# Interface substitutions in a minibinder against a plasmid stabilization protein

An arginine projects from one helix of the target, a plasmid stabilization system protein from Pseudomonadota, beside a hydrophobic surface shared with a second helix and a short strand. Variants of a 63-residue minibinder were compared at this site. All structures were predicted, and every effect reflects a computed assessment of the interface rather than a measurement.

Target sequence: MKVILLEPALHELTEARDYYLKQASARIAAAFVEQFESTAALILAHPKLGKPVSSRVRAMPISRFPYSVIYRITPDAIIVLAIAHQRRRPTYWVQRR

Starting binder: MLTPADRRRERRAKRTFRSAQRQMERLIRRSKENGEPITAADYTRLLRIAMYAQAALQELARK

Backbone model:
């Protein structure tokens, strides 16, 4: 089983990393990417650990950063729908499949 | 002011950044063309390479 990034989530991950690289440091940006990778590994190990946010969608917070991994579970993969900033309204990713 | 060694590091970092960018673009393009999924592992590997190059360029820009 693997973790798949939908294109919007892929861009959001990149945008968040770029934000920390620009506004903080390379060290903080690296820590963000590392925390995302750890969160993805945790979801792979325990797919149902994330908080349900709809019938098929779950959210898992990224430790130490104000982002959550928004995902759904399939037999073959974890599909990441968004890397959502926790202070943004969640409605912007609700229509992603 | 950049030294000749600094300018060589700058050129290398720019090439590395452009190469990583092109590889990420290729992953996205192939996924759109053939439906091949993009794994988090493949993407974050490229993202880190690009980040290292960007950080090096930012450091050089401060001189």
């Amino acid at each position: 089983m693997k973790v798949i990034l939908l294109e919007p989530a892929l861009h959001e991950l990149t945008e968040a990393r770029d934000y920390y690289l620009k506004q903080a440091s390379a060290r903080i940006a690296a820590a963000f990417v590392e925390q995302f990778e750890s969160t993805a590994a945790l979801i792979l190990a325990h797919p149902k650990l994330g908080k349900p946010v709809s019938s098929r969608v779950r959210a898992m917070p990224i430790s130490r950063f104000p982002y959550s991994v928004i995902y759904r579970i399939t037999p073959d993969a974890i599909i990441v729908l968004a890397i959502a900033h926790q202070r943004r309204r969640p409605t912007y990713w609700v229509q992603r499949r | 002011m950049l030294t000749p060694a600094d300018r060589r590091r700058e050129r290398r970092a720019k090439r590395t950044f452009r190469s990583a960018q092109r590889q990420m673009e290729r992953l996205i393009r192939r996924s759109k063309e053939n439906g091949e999924p993009i794994t988090a592992a493949d993407y974050t590997r490229l993202l880190r390479i690009a980040m290292y190059a960007q950080a090096a360029l930012q450091e050089l820009a401060r001189k």

In the starting model, helix 1 of the binder met target E7 and L10, the following loop ran along the target strand, and helix 2 lay across the target helices. Each mutant was made from and compared with the baseline, the best binder up to that point.

## The loop and the target-facing side of helix 2

Y43->F, in helix 2, was predicted to be tolerated, and the baseline was unchanged. Phenylalanine kept the packing against target L5 and L10 but could not form the tyrosine's hydrogen bond to target T14, suggesting that the hydroxyl contributed little.

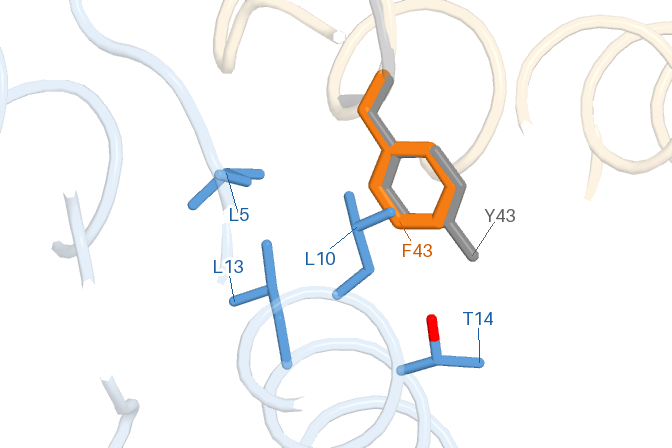
Y43->F, with the old side chain in gray, the new one in orange and target L5, L10, L13 and T14 in blue. In every panel, a dashed line is a polar contact in that particular model; the discussion ignores those that don't recur across predictions.

The loop mutant I38->W was predicted to bind far worse. Isoleucine had rested against target L10 while its backbone hydrogen-bonded to that of target L5. The mutant could not be placed reliably, possibly because the indole was too bulky to let the loop approach the strand.

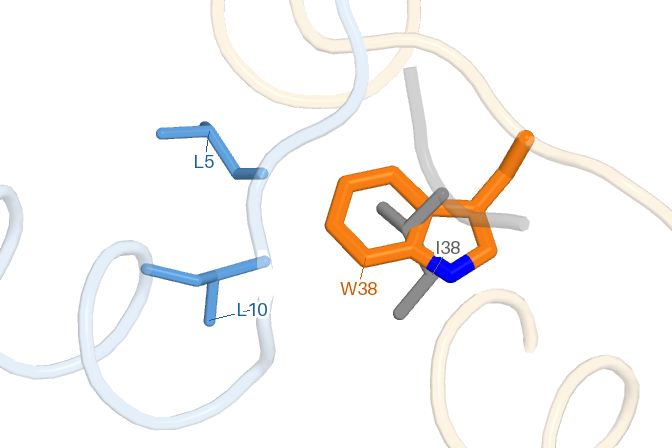
I38->W beside target L5 and L10.

Together, L47->F and Q58->I in helix 2 were predicted to be damaging. F47 retained the leucine's contacts with target L13, T14 and R17 and added V33, while I58 packed against target L21, which the glutamine had only grazed. These added contacts did not explain the decline, and neither substitution was tested alone.

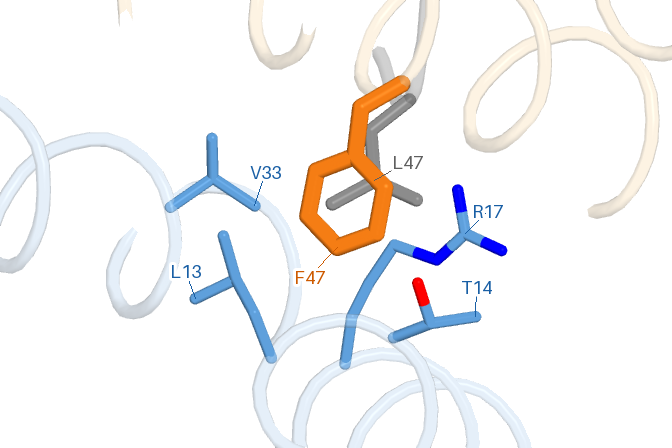
L47->F with target L13, T14, R17 and V33.

The helix 2 mutant Q54->R was predicted to bind better and became the baseline. Glutamine had hydrogen-bonded to target R17 and touched L21, whereas arginine lay against target A26. Binder L47 also gained packing with target V33, and binder R48 with target E34 and E37, so the benefit may have come from a shift in how the helix sat.

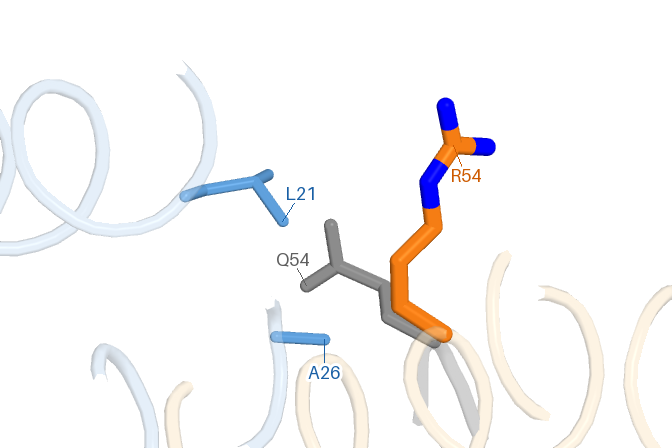
Q54->R near target L21 and A26, with the earlier binder superimposed on the mutant's pose.

## The acidic rim and the adjoining hydrophobic surface

Combining K32->M in helix 1 with R48->M in helix 2 was predicted to be damaging. The salt bridges to target E7 and E37, respectively, disappeared, although M32 still touched target E7 and M48 lay against target A30, V33 and E34. Neutral side chains may have suited this acidic rim less well, but their separate effects were unresolved.

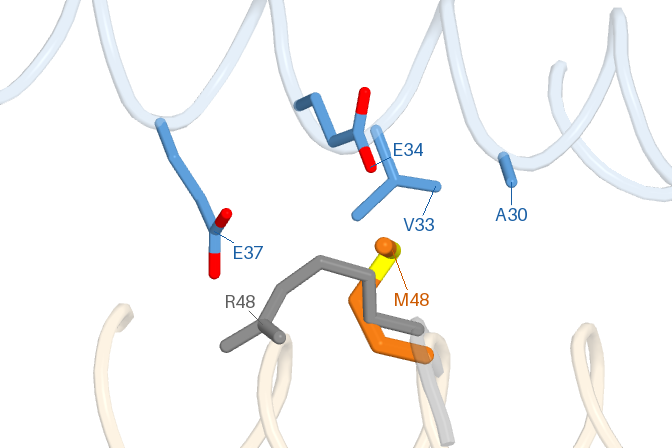
R48->M with target A30, V33, E34 and E37.

With Y52->H in helix 2, the design was predicted to bind worse. Tyrosine had covered target A30 and hydrogen-bonded to E34, whereas histidine made no persistent contact, probably for lack of reach. Binder R48 also lost its packing against target E34 and E37.

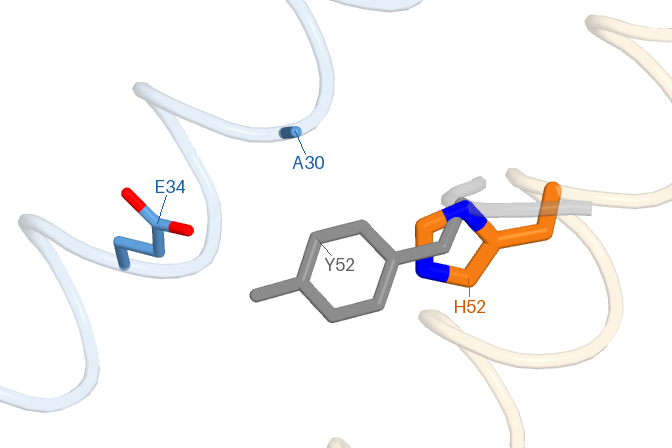
Y52->H beside target A30 and E34.

The helix 2 double mutant Y43->H and L47->E was predicted to bind far worse. H43 kept contact with target L10 but lost L5 and the hydrogen bond to T14. E47 formed a salt bridge with target R17 and still touched V33, but no longer met L13. Placing polar groups over target leucines plausibly cost more than the ion pair returned.

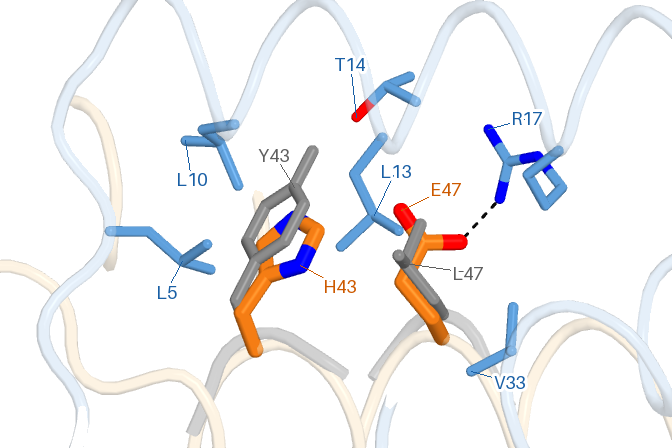
Y43->H and L47->E with target L5, L10, L13, T14, R17 and V33.

T44->I, early in helix 2, was predicted to be damaging. Threonine had touched target V33, F36 and E37 and hydrogen-bonded to E37; isoleucine kept only the packing with F36 and E37. Binder R48 and Y52 also lost contacts with the target glutamates, suggesting that the extra bulk disturbed the fit farther along the helix.

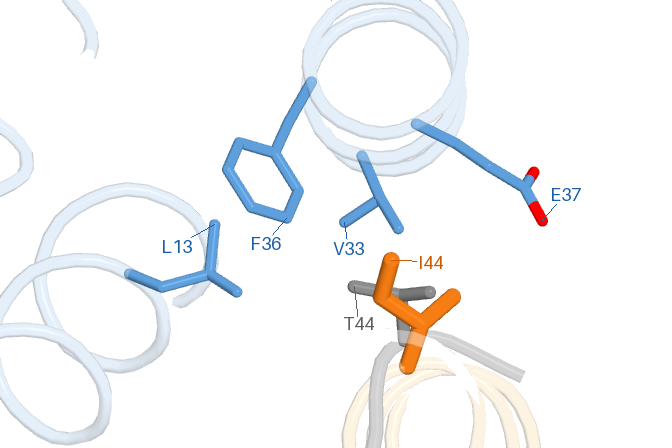
T44->I among target L13, V33, F36 and E37.

## The target strand and the peripheral charges

The loop mutant T39->D was predicted to bind worse. Threonine had only brushed target K2, V3 and I4, and aspartate formed a salt bridge with K2. Such an edge pairing may have offered little in competition with water, and binder Y52 lost its packing with target A30, but the cause remained unclear.

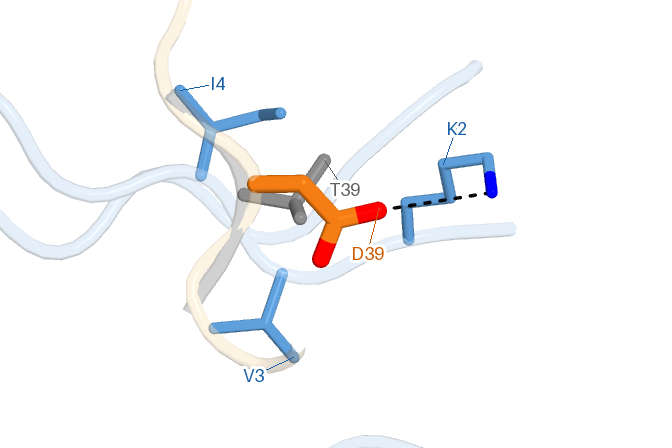
T39->D alongside target K2, V3 and I4.

Near the end of helix 2, E59->F was predicted to be damaging. Glutamate had formed a salt bridge with target R27, while phenylalanine found no stable partner. The substitution apparently exchanged a complementary charge for an exposed hydrophobic ring.

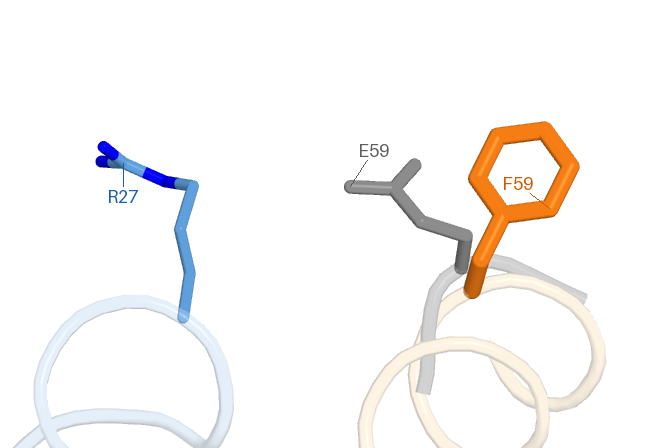
E59->F near target R27.

A40->D, at the start of binder helix 2, was predicted to be severely damaging. The alanine had nestled against target V3, L5 and F36, its backbone hydrogen-bonded to that of V3. No dependable arrangement emerged for the mutant, consistent with a snug hydrophobic pocket that could not accept a larger, charged group.

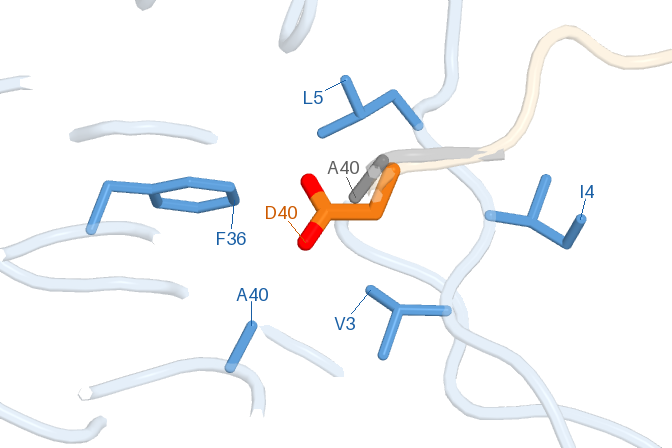
Binder A40->D, superimposed on the earlier design's pose, with target V3, I4, L5, F36 and A40.

With I38->A in the loop, the design was predicted to bind worse. Alanine preserved the backbone hydrogen bond to target L5 and contact with L10. However, binder Y43 lost its packing against target L5, and binder K32 its salt bridge to target E7. Given the tryptophan result, an intermediate size seemed to fit here best.

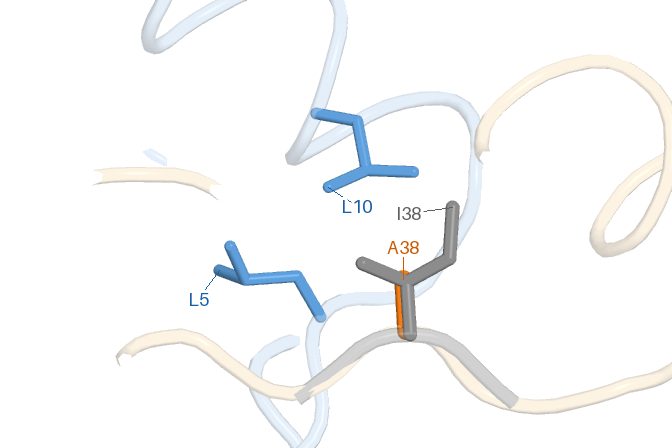
I38->A beside target L5 and L10.

## The target helices and their borders

K32->R in helix 1 and A50->Q in helix 2 were jointly predicted to be advantageous, and both entered the baseline. R32 maintained the salt bridge to target E7, and Q50 hydrogen-bonded to target R17, which alanine had scarcely reached. Binder R48 also gained a salt bridge with target E34. The added polar contacts may have helped, although neither substitution could be credited alone.

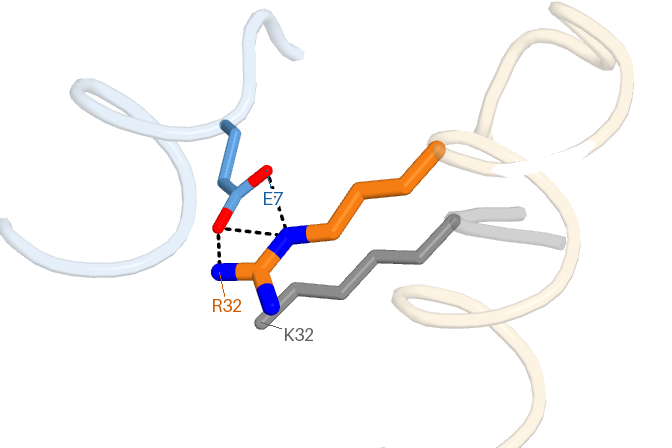
K32->R next to target E7.

The helix 2 mutant T44->G was predicted to bind better and was carried forward. Glycine gave up the threonine's packing and hydrogen bond, only skimming target V33 and E37. Meanwhile, binder R45 gained a backbone hydrogen bond to target E37, and binder T39 and L47 gained contact with target K2 and T14, respectively. Although glycine usually destabilizes helices, removing the side chain may have relieved crowding, in keeping with the penalty for isoleucine.

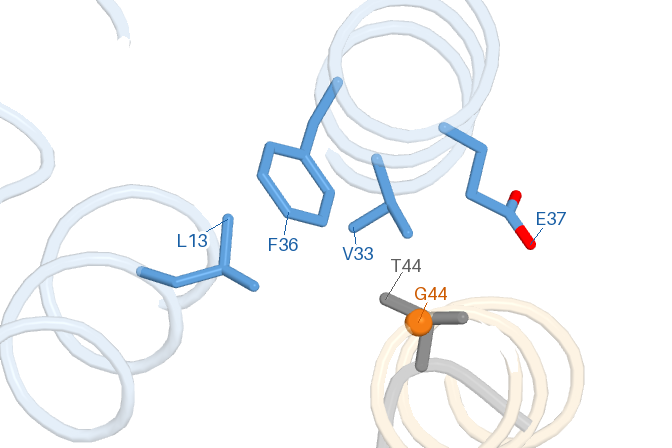
T44->G among target L13, V33, F36 and E37.

L47->V, in the middle of the interface, was predicted to be severely damaging. Leucine had packed against target L13, T14 and V33, with a backbone hydrogen bond to R17; valine touched only R17 and V33. The bond between binder R45 and target E37 also vanished. The shorter, beta-branched side chain probably could not fill the space beside target L13.

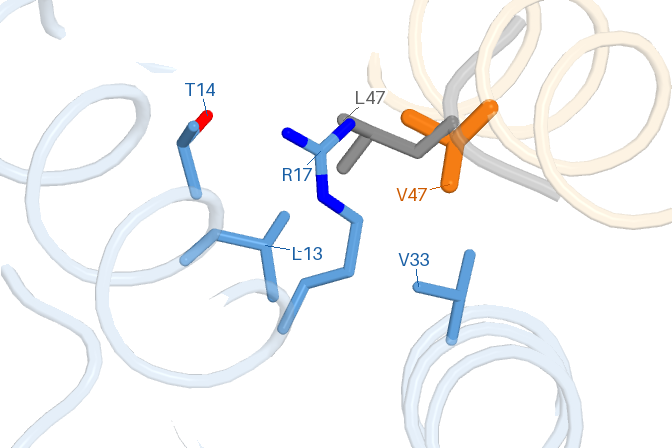
L47->V with target L13, T14, R17 and V33.

The mutant carrying I28->V in helix 1 and R54->D in helix 2 was predicted to bind far worse. Valine preserved the contact with target L10, whereas aspartate lost the arginine's packing against target A26 and hardly reached it or L21. A short carboxylate seemed poorly matched to that nonpolar patch, though a contribution from V28 could not be excluded.

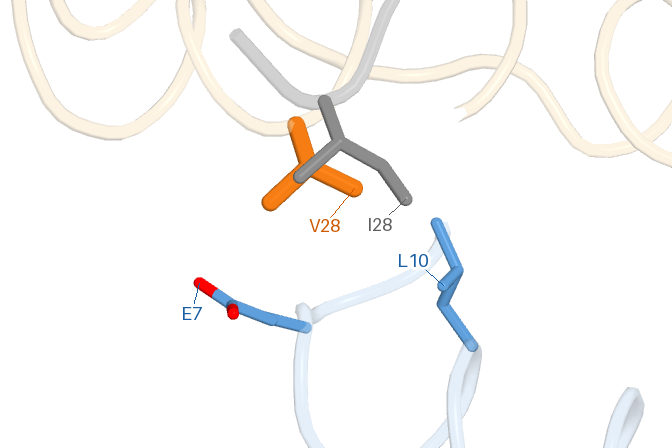
I28->V near target E7 and L10.

## The flanks of the site

T39->E in the loop and R54->Q in helix 2 were together predicted to be tolerated, and the baseline was retained. E39 kept the packing against target K2 and added a salt bridge to it, while Q54 touched target A26 as arginine had. Both substitutions may have been neutral in this background, or their effects may have cancelled.

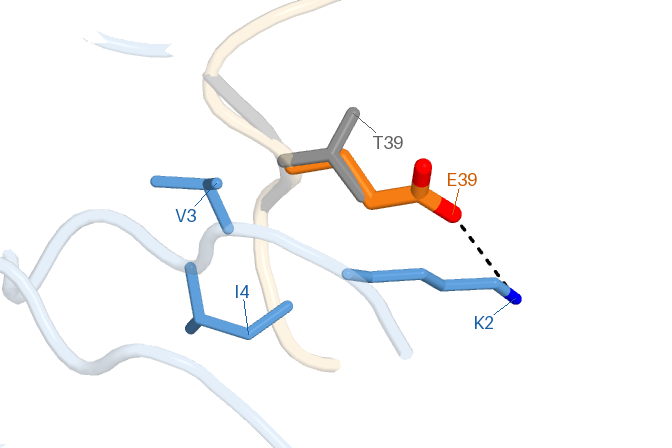
T39->E alongside target K2, V3 and I4.

With R32->P in helix 1 and A40->I in helix 2, the design was predicted to bind far worse. Arginine had paired with target E7, and alanine had occupied the pocket of target V3, L5 and F36. The mutant's placement was too uncertain to assign contacts. Helix disruption by proline, overfilling by isoleucine, or both could have been responsible.

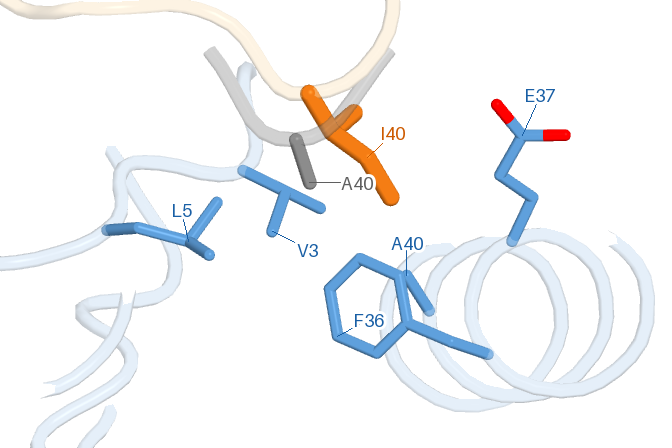
Binder A40->I with target V3, L5, F36, E37 and A40.

The helix 2 mutant R48->A was predicted to bind about as well as the baseline and was not adopted. Alanine kept contact with target V33 but lost the packing with E34 and E37 and the salt bridge to E37, while binder Y52 gained packing against target E34. That salt bridge therefore appeared dispensable, at least in this background.

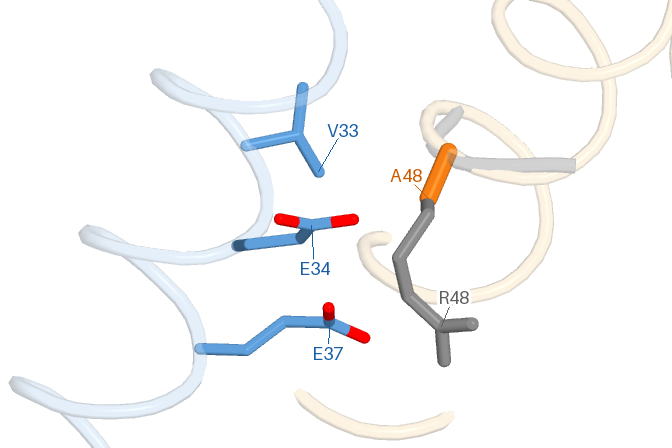
R48->A with target V33, E34 and E37.

## The interface as a whole

The best design carried K32->R, T44->G, A50->Q and Q54->R. Its interface was modelled with confidence, and it was predicted to bind far better than the starting binder.

Final binder: MLTPADRRRERRAKRTFRSAQRQMERLIRRSRENGEPITAADYGRLLRIQMYARAALQELARK

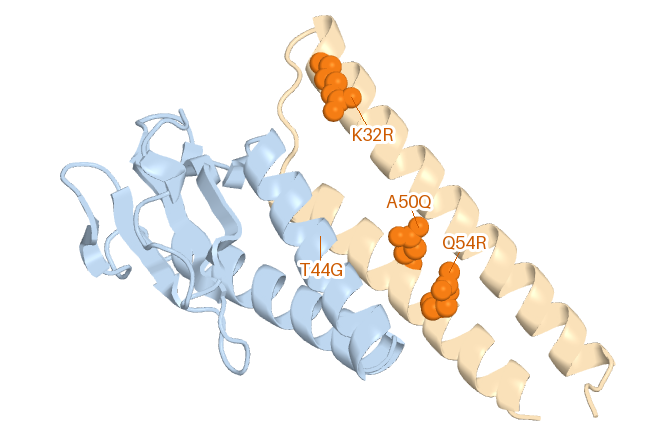
The final complex, with the target in pale blue, the binder in pale orange and side chains that differ from the start as orange spheres.

The predictions favored a binder whose backbone paired with target V3 and L5 and whose hydrophobic side chains were closely matched in size to the site. This meant isoleucine at binder position 38, alanine at 40, tyrosine or phenylalanine at 43 and leucine at 47, with glycine leaving room at 44.

Around that core, they favored tyrosine at 52, glutamate at 59 and the combination of arginine at 32, facing target E7, with glutamine at 50, facing target R17. Position 54 suited a long side chain able to reach target A26, either arginine or, alongside binder E39, glutamine. Position 48 did not require a charge in the final background.

The models disfavored charge at binder position 40, added bulk at 38 or 44 and shortening at 38 or 47. A new salt bridge or more extensive packing was not in itself a reliable sign of better predicted binding.